Nanobody design against Lactococcus ribosomal protein L5

Target, ribosomal protein L5: MIKIPINATKLLGSKVTVDKTIEPVAKTSTESGYTKYRATSPLQPQGFELRVPNGKGAKPTRRQEVVLTDVTVAYVRNRTPKGKYSQEYVVYAEALKLA

Starting nanobody, numbered sequentially rather than by an antibody scheme: EVQLVESGGGLVQPGGSLTLSCAASGFSVSTNAMAWYRQAPGKKRELVAGILLGDVALYDDSVKGRFTISRDNAKNSVYLQMNSLRAEDTAVYYCARTGLYGSGEGDRVWGQGTLVTVSS

Predicted starting complex, target first:
């Protein structure tokens, strides 16, 4: 999986809000572990999944603004809620801190 | 209403070039990730190229160096420049709007496709 550095302000806007922590994902032989967050931002008001390496993300207890480090995007195959697969752009950050 | 209309397909000889166009309406290409897919007879639809915000392009390995994705925000359009075409590039090509993962399954929009045939 190739992660492409992205101008975070251009993709997301001036701030990012984490709505909740979804779940951690354990590492595999081919991919490091990460925690999923549900987030929103001015340019993505419909929401998106944010993935942050395990141990590099704070754990918000409520909906709140966050600061992301080194935002990237990868084109990955994901299972949809209807049990199908789709290839989607997924947002990653190397760290997440509470603002 | 959201629509994508592909055009520019046709018959071309191996080694030739073709430019596909995708006109969008009902949303702005400047604020969305856009992609080209293709489907050859008897095969699954597969990603060819994608373009993210900030004009970051991603390519399938089979087309790197031969195909270029671009967009023109003033015309609300996305393009696929295809060079050095091969018989295995023969397929129906689809333009798509793709959203960021986690926004919901219904964010993907497809065009009806344009046929590219590479044959001598």
């Amino acid at each position: 999986m190739i992660k492409i550095p992205i101008n975070a302000t251009k993709l997301l806007g001036s701030k990012v809000t984490v709505d909740k922590t979804i779940e951690p994902v354990a590492k595999t032989s081919t991919e490091s572990g990460y925690t999923k967050y549900r987030a929103t931002s001015p340019l993505q008001p419909q929401g998106f999944e944010l993935r942050v390496p395990n141990g590099k993300g704070a754990k918000p207890t409520r909906r709140q603004e966050v600061v992301l480090t080194d935002v990237t995007v990868a084109y990955v195959r994901n299972r949809t809620p209807k049990g199908k697969y789709s290839q989607e752009y997924v947002v990653y950050a190397e760290a997440l801190k509470l603002a | 209403e959201v629509q994508l209309v592909e055009s520019g397909g046709g018959l071309v000889q191996p080694g030739g070039s073709l430019t596909l166009s995708c006109a969008a309406s009902g949303f702005s290409v400047s604020t969305n990730a856009m992609a080209w897919y293709r489907q050859a007879p008897g095969k699954k639809r597969e990603l060819v190229a994608g373009i993210l915000l900030g004009d970051v392009a991603l390519y399938d390995d089979s087309v790197k160096g031969r195909f270029t994705i671009s967009r023109d925000n003033a015309k609300n359009s996305v393009y696929l420049q295809m060079n050095s075409l091969r018989a295995e590039d023969t397929a129906v090509y689809y333009c798509a709007r793709t959203g960021l993962y986690g926004s919901g399954e219904g964010d993907r929009v497809w065009g009806q496709g344009t046929l590219v045939t590479v044959s001598s």

All structures and binding effects here are a model's predictions, plausible estimates rather than measurements.

Round 1 tries L100W in the binder's CDR3, where leucine packs against target L11, Q44, F48 and V91. The variant comes out behind in the prediction. It cannot be placed reliably on the target; perhaps tryptophan is too large for this mostly hydrophobic patch.

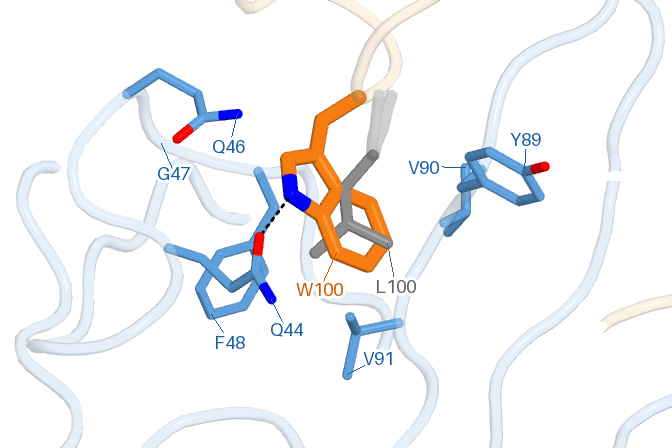
L100W, with the old side chain gray, the new one orange, and target residues including Q44, F48 and V91 blue. Only one of the repeated predictions is pictured each time, with dashes for its possible hydrogen bonds; some don't hold up in repeat predictions, and the text doesn't count them.

Round 2 tests L100I against the same patch. Predicted binding is weaker than the parent's. No dependable pose emerges, though isoleucine matches leucine in size and hydrophobicity, which suggests that the position of the branch matters.

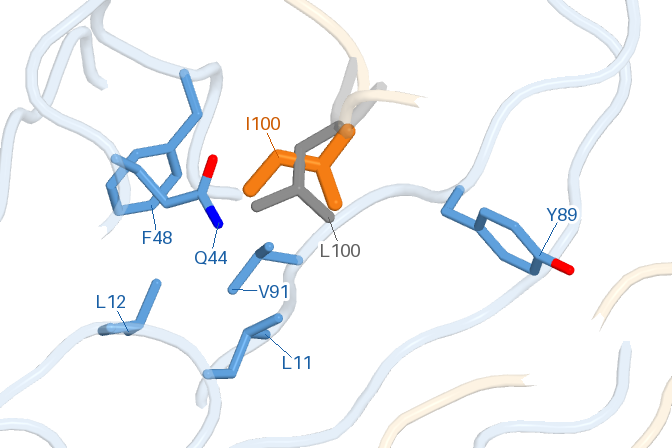
L100I beside target L11, Q44, F48 and V91.

Round 3 puts a polar amide in place of that leucine, L100Q. This too falls behind in the prediction, with its placement uncertain. Burying an amide beside target F48 and V91 may be costly, and L100 stays.

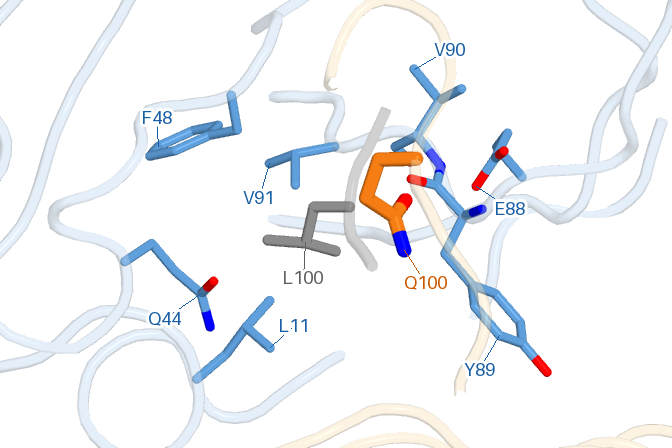
L100Q overlaid on the parent's pose, with target L11, Q44, F48 and V91.

Round 4 makes G99E, at a CDR3 glycine that only grazes target E88 and Y89. The variant is predicted to bind more weakly. Its contacts are unresolved, but a side chain may crowd the loop or restrict a backbone shape that glycine allows.

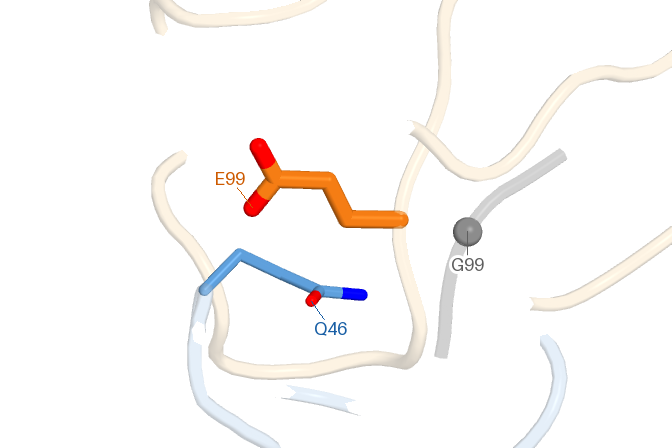
G99E beside target Q46.

Round 5 tries Y101T. This CDR3 tyrosine makes backbone-to-backbone hydrogen bonds with target strand residues E49 and Y89, and lies against target E49, N78, E88 and V90. The prediction puts the variant behind. There is no trustworthy pose, but threonine is probably too short to cover that surface.

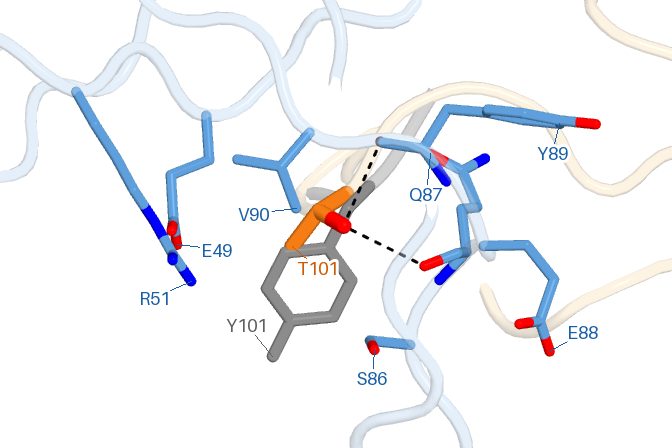
Y101T among target E49, E88, Y89 and V90.

Round 6 replaces the same hydrogen-bonded tyrosine with proline, Y101P. Weaker binding is predicted, without a clear arrangement of the complex. Proline has no backbone NH and bends the chain, so it likely disrupts pairing with the target strands.

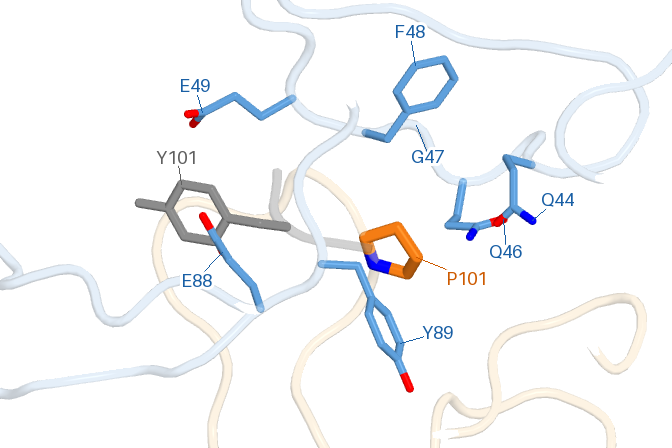
Y101P with target F48, E49, E88 and Y89.

Round 7 combines A33E/G54A/S103W. In the parent, A33 in CDR1 touches target Y89, G54 in CDR2 has no consistent contact, and S103 in CDR3 touches target Q46. The combination comes out ahead in the prediction and becomes the parent.

E33 now hydrogen-bonds to target Q44, A54 rests against target I6 and K10, and W103 spreads over target Y37, R38 and E49. Binder L47 and the backbone of binder G50 pick up target Y89, while binder E105 comes near the like-charged target E88. Binder V56 loses target I4, and binder G102 loses its backbone hydrogen bond to target R38. The added packing and hydrogen bonds plausibly outweigh these costs, though no single substitution can be credited.

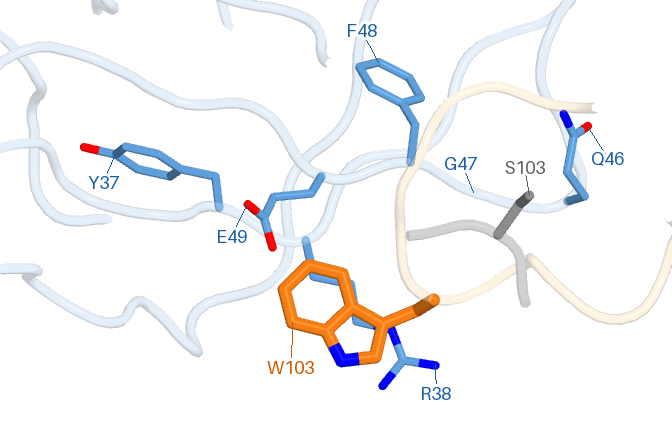
S103W with target Y37, R38, Q46 and E49.

Round 8 applies G104Q/D107Y/R108W in CDR3. G104 and D107 only brush target Q46, while R108 forms a salt bridge with target E88. Predicted binding is far weaker, and no pose is convincing. The lost charge pair or the added bulk could be responsible.

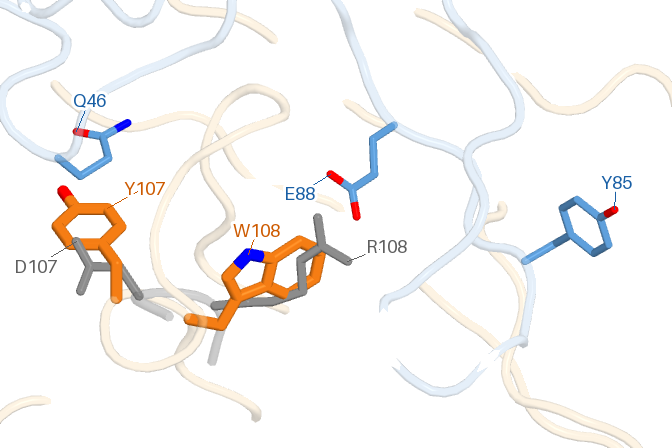
R108W and D107Y near target Q46, Y85 and E88.

Round 9 tests L53Q/Y101T/R108Y. L53 in CDR2 contacts target L11 and L43, Y101 pairs with target E49 and Y89, and R108 bridges to target E88. The variant lands far behind in the prediction. Its contacts cannot be read, but it presumably sacrifices hydrophobic packing along with the salt bridge.

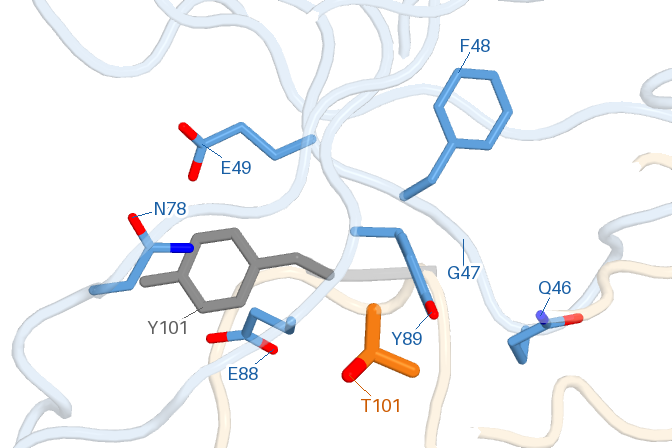
Y101T with target E49, N78, E88 and Y89.

Round 10 makes A54G/W103S/R108P. A54 touches target I6 and K10, W103 covers target Y37, R38 and E49, and R108 pairs with target E88. This design is predicted to bind much more weakly and has no settled pose. The two reversions probably remove packing, and proline may distort CDR3.

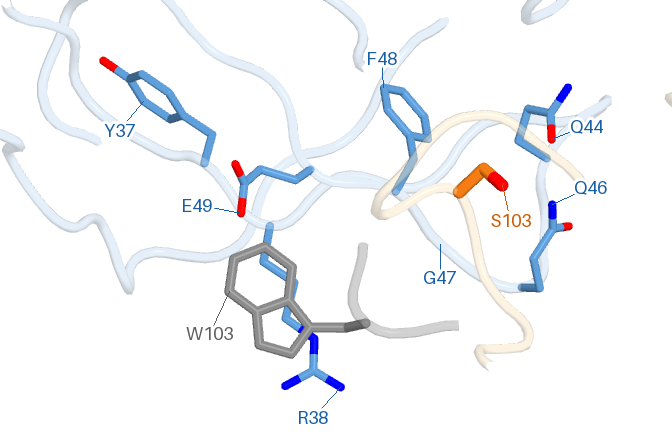
W103S overlaid on the parent's pose, with target Y37, R38 and E49.

Round 11 tries L58F/Y101P/W103S. L58 in CDR2 sits against target I4 and Y89, while Y101 and W103 both touch target E49 and its surroundings. The prediction places the variant far behind, with no reliable geometry. Y101P was already unfavorable alone, but the effect of F58 cannot be separated out.

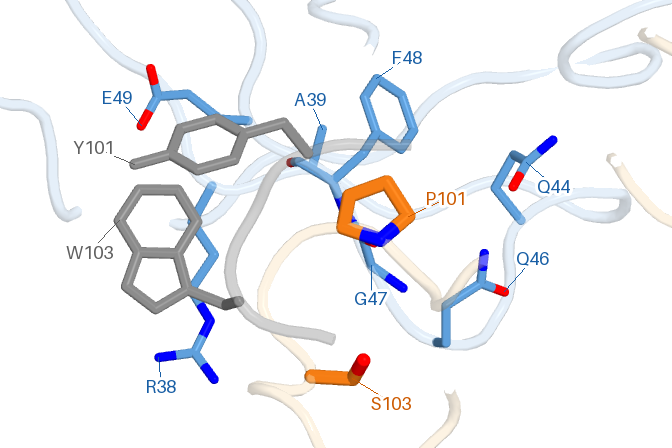
Y101P and W103S overlaid on the parent's pose, with target R38, F48 and E49.

Round 12 introduces G104E, where glycine makes only glancing contact with target Q46. Binding is predicted to weaken. The complex is too uncertain for contacts to explain why, though the loop may need glycine's flexibility.

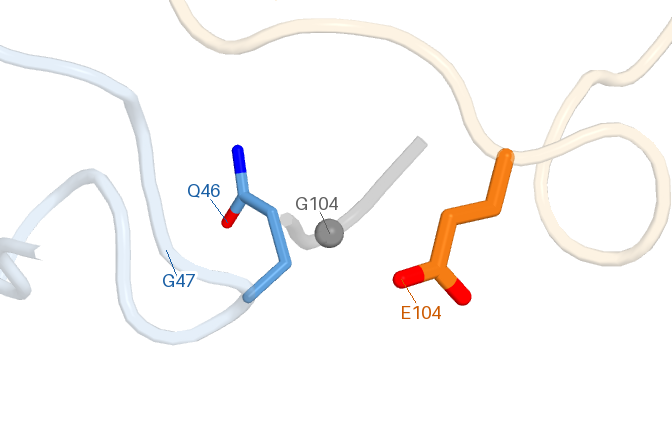
G104E overlaid on the parent's pose, beside target Q46 and G47.

Round 13 tests Y101K, replacing the ring that lies against target E49, E88 and V90. It comes out far behind in the prediction. No firm pose is found; in this parent, a positive charge near two target glutamates apparently does not make up for the ring.

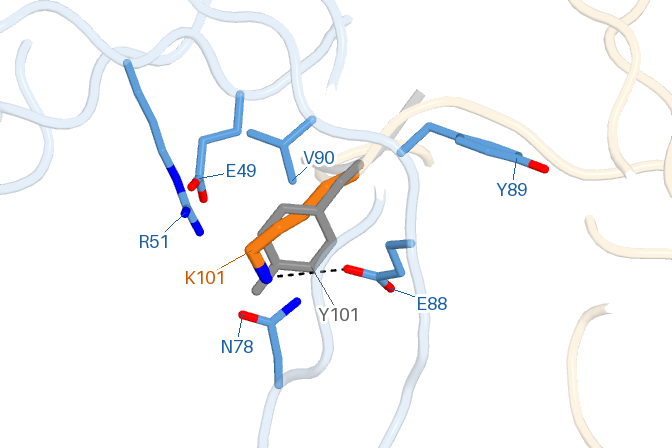
Y101K among target E49, N78, E88 and V90.

Round 14 makes G99Q, at a glycine that now just skims target Q46. Much weaker binding is predicted, and the binder's position is unclear. Since both glutamate and neutral glutamine fare poorly here, limited room or backbone strain seems likelier than charge.

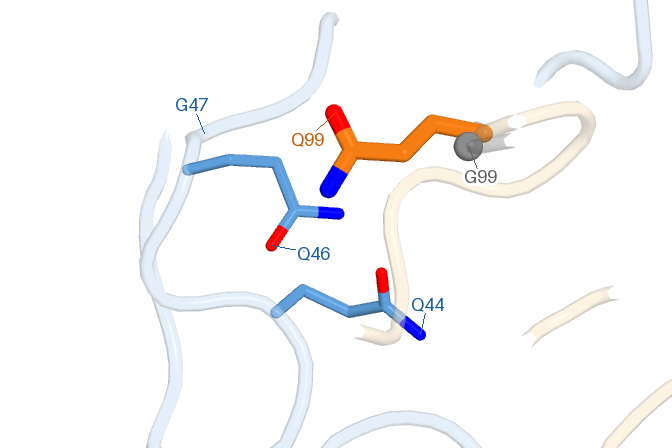
G99Q overlaid on the parent's pose, with target Q44, Q46 and G47.

Round 15 tries L58N, at the leucine touching target I4 and Y89. The variant is predicted to bind far more tightly and is carried forward. N58 stays against target Y89 and adds a hydrogen bond to it. Binder L47 and G50 lose their contacts with that tyrosine, and binder L100 loses target F48. A small amide may suit a tyrosine, with its polar hydroxyl, better than a purely hydrophobic side chain does.

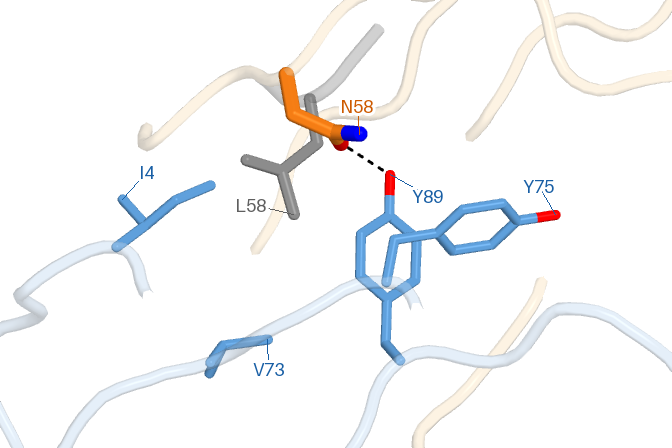
L58N with target I4, V73, Y75 and Y89.

Round 16 tests Y101K on this parent. Here Y101 pairs with the backbone of target E49 and Y89, touches target E49, N78, E88 and V90, and hydrogen-bonds to the backbone of target R79. The substitution comes out ahead in the prediction and is kept.

K101 preserves the backbone pairing and packing, gives up the bond to target R79, and forms a salt bridge with target E88, which binder R108 relinquishes. Binder L100 regains target F48 and loses target L11. Lysine's long chain probably stands in for the ring while its charge suits the acidic surroundings. The same substitution fell far behind in round 13, and the two parents differ only by L58N. Perhaps N58 steadies the interface enough to accommodate lysine, though the contacts do not show how.

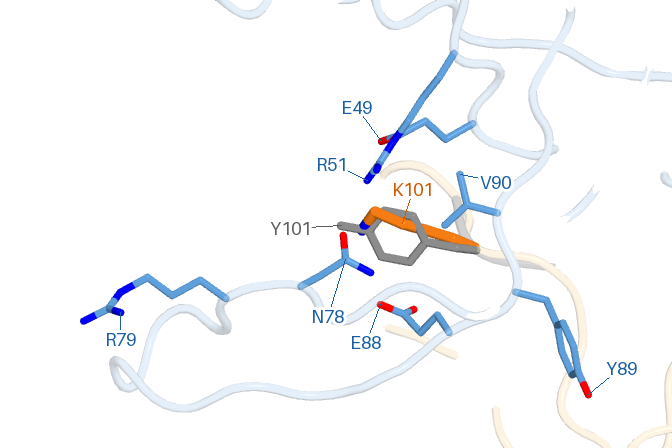
Y101K among target E49, N78, R79, E88 and V90.

The best design carries A33E/G54A/L58N/Y101K/S103W. It has a confidently modelled interface and is predicted to bind far more tightly than the start.

Final sequence: EVQLVESGGGLVQPGGSLTLSCAASGFSVSTNEMAWYRQAPGKKRELVAGILLADVANYDDSVKGRFTISRDNAKNSVYLQMNSLRAEDTAVYYCARTGLKGWGEGDRVWGQGTLVTVSS

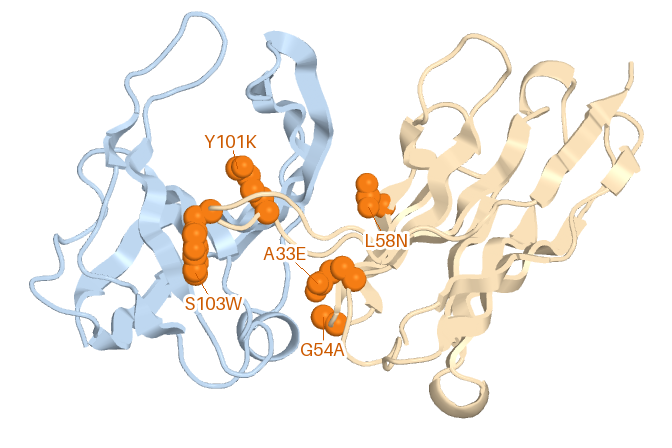
The final complex, with the target pale blue, the binder pale orange and the substituted side chains as orange spheres.

The predictions favor a binder that surrounds target Y89, with binder L52 and T98 packing against it and asparagine at 58 supplying a hydrogen bond. In CDR3 they favor leucine at 100 against target Q44, F48 and V91, and a residue at 101 that pairs its backbone with target E49 and Y89 and reaches across target E88 and V90. Tyrosine serves there, and lysine improves on it only in the design containing N58. Binder L53 covers target L11 and L43, and framework residues Y37 and L47 of the binder hold target Y75. Binder E33, A54 and W103 are favored as a set, offering a polar partner for target Q44, a methyl group by target I6 and K10, and a broad ring over target R38, G47 and F48.

The predictions argue against tryptophan, isoleucine or glutamine at binder position 100, threonine or proline at 101, glutamate or glutamine in place of G99, and glutamate in place of G104. They also lean toward keeping binder R108, which ends up hydrogen-bonded to the backbone of target Q87, although it was only ever changed alongside other residues.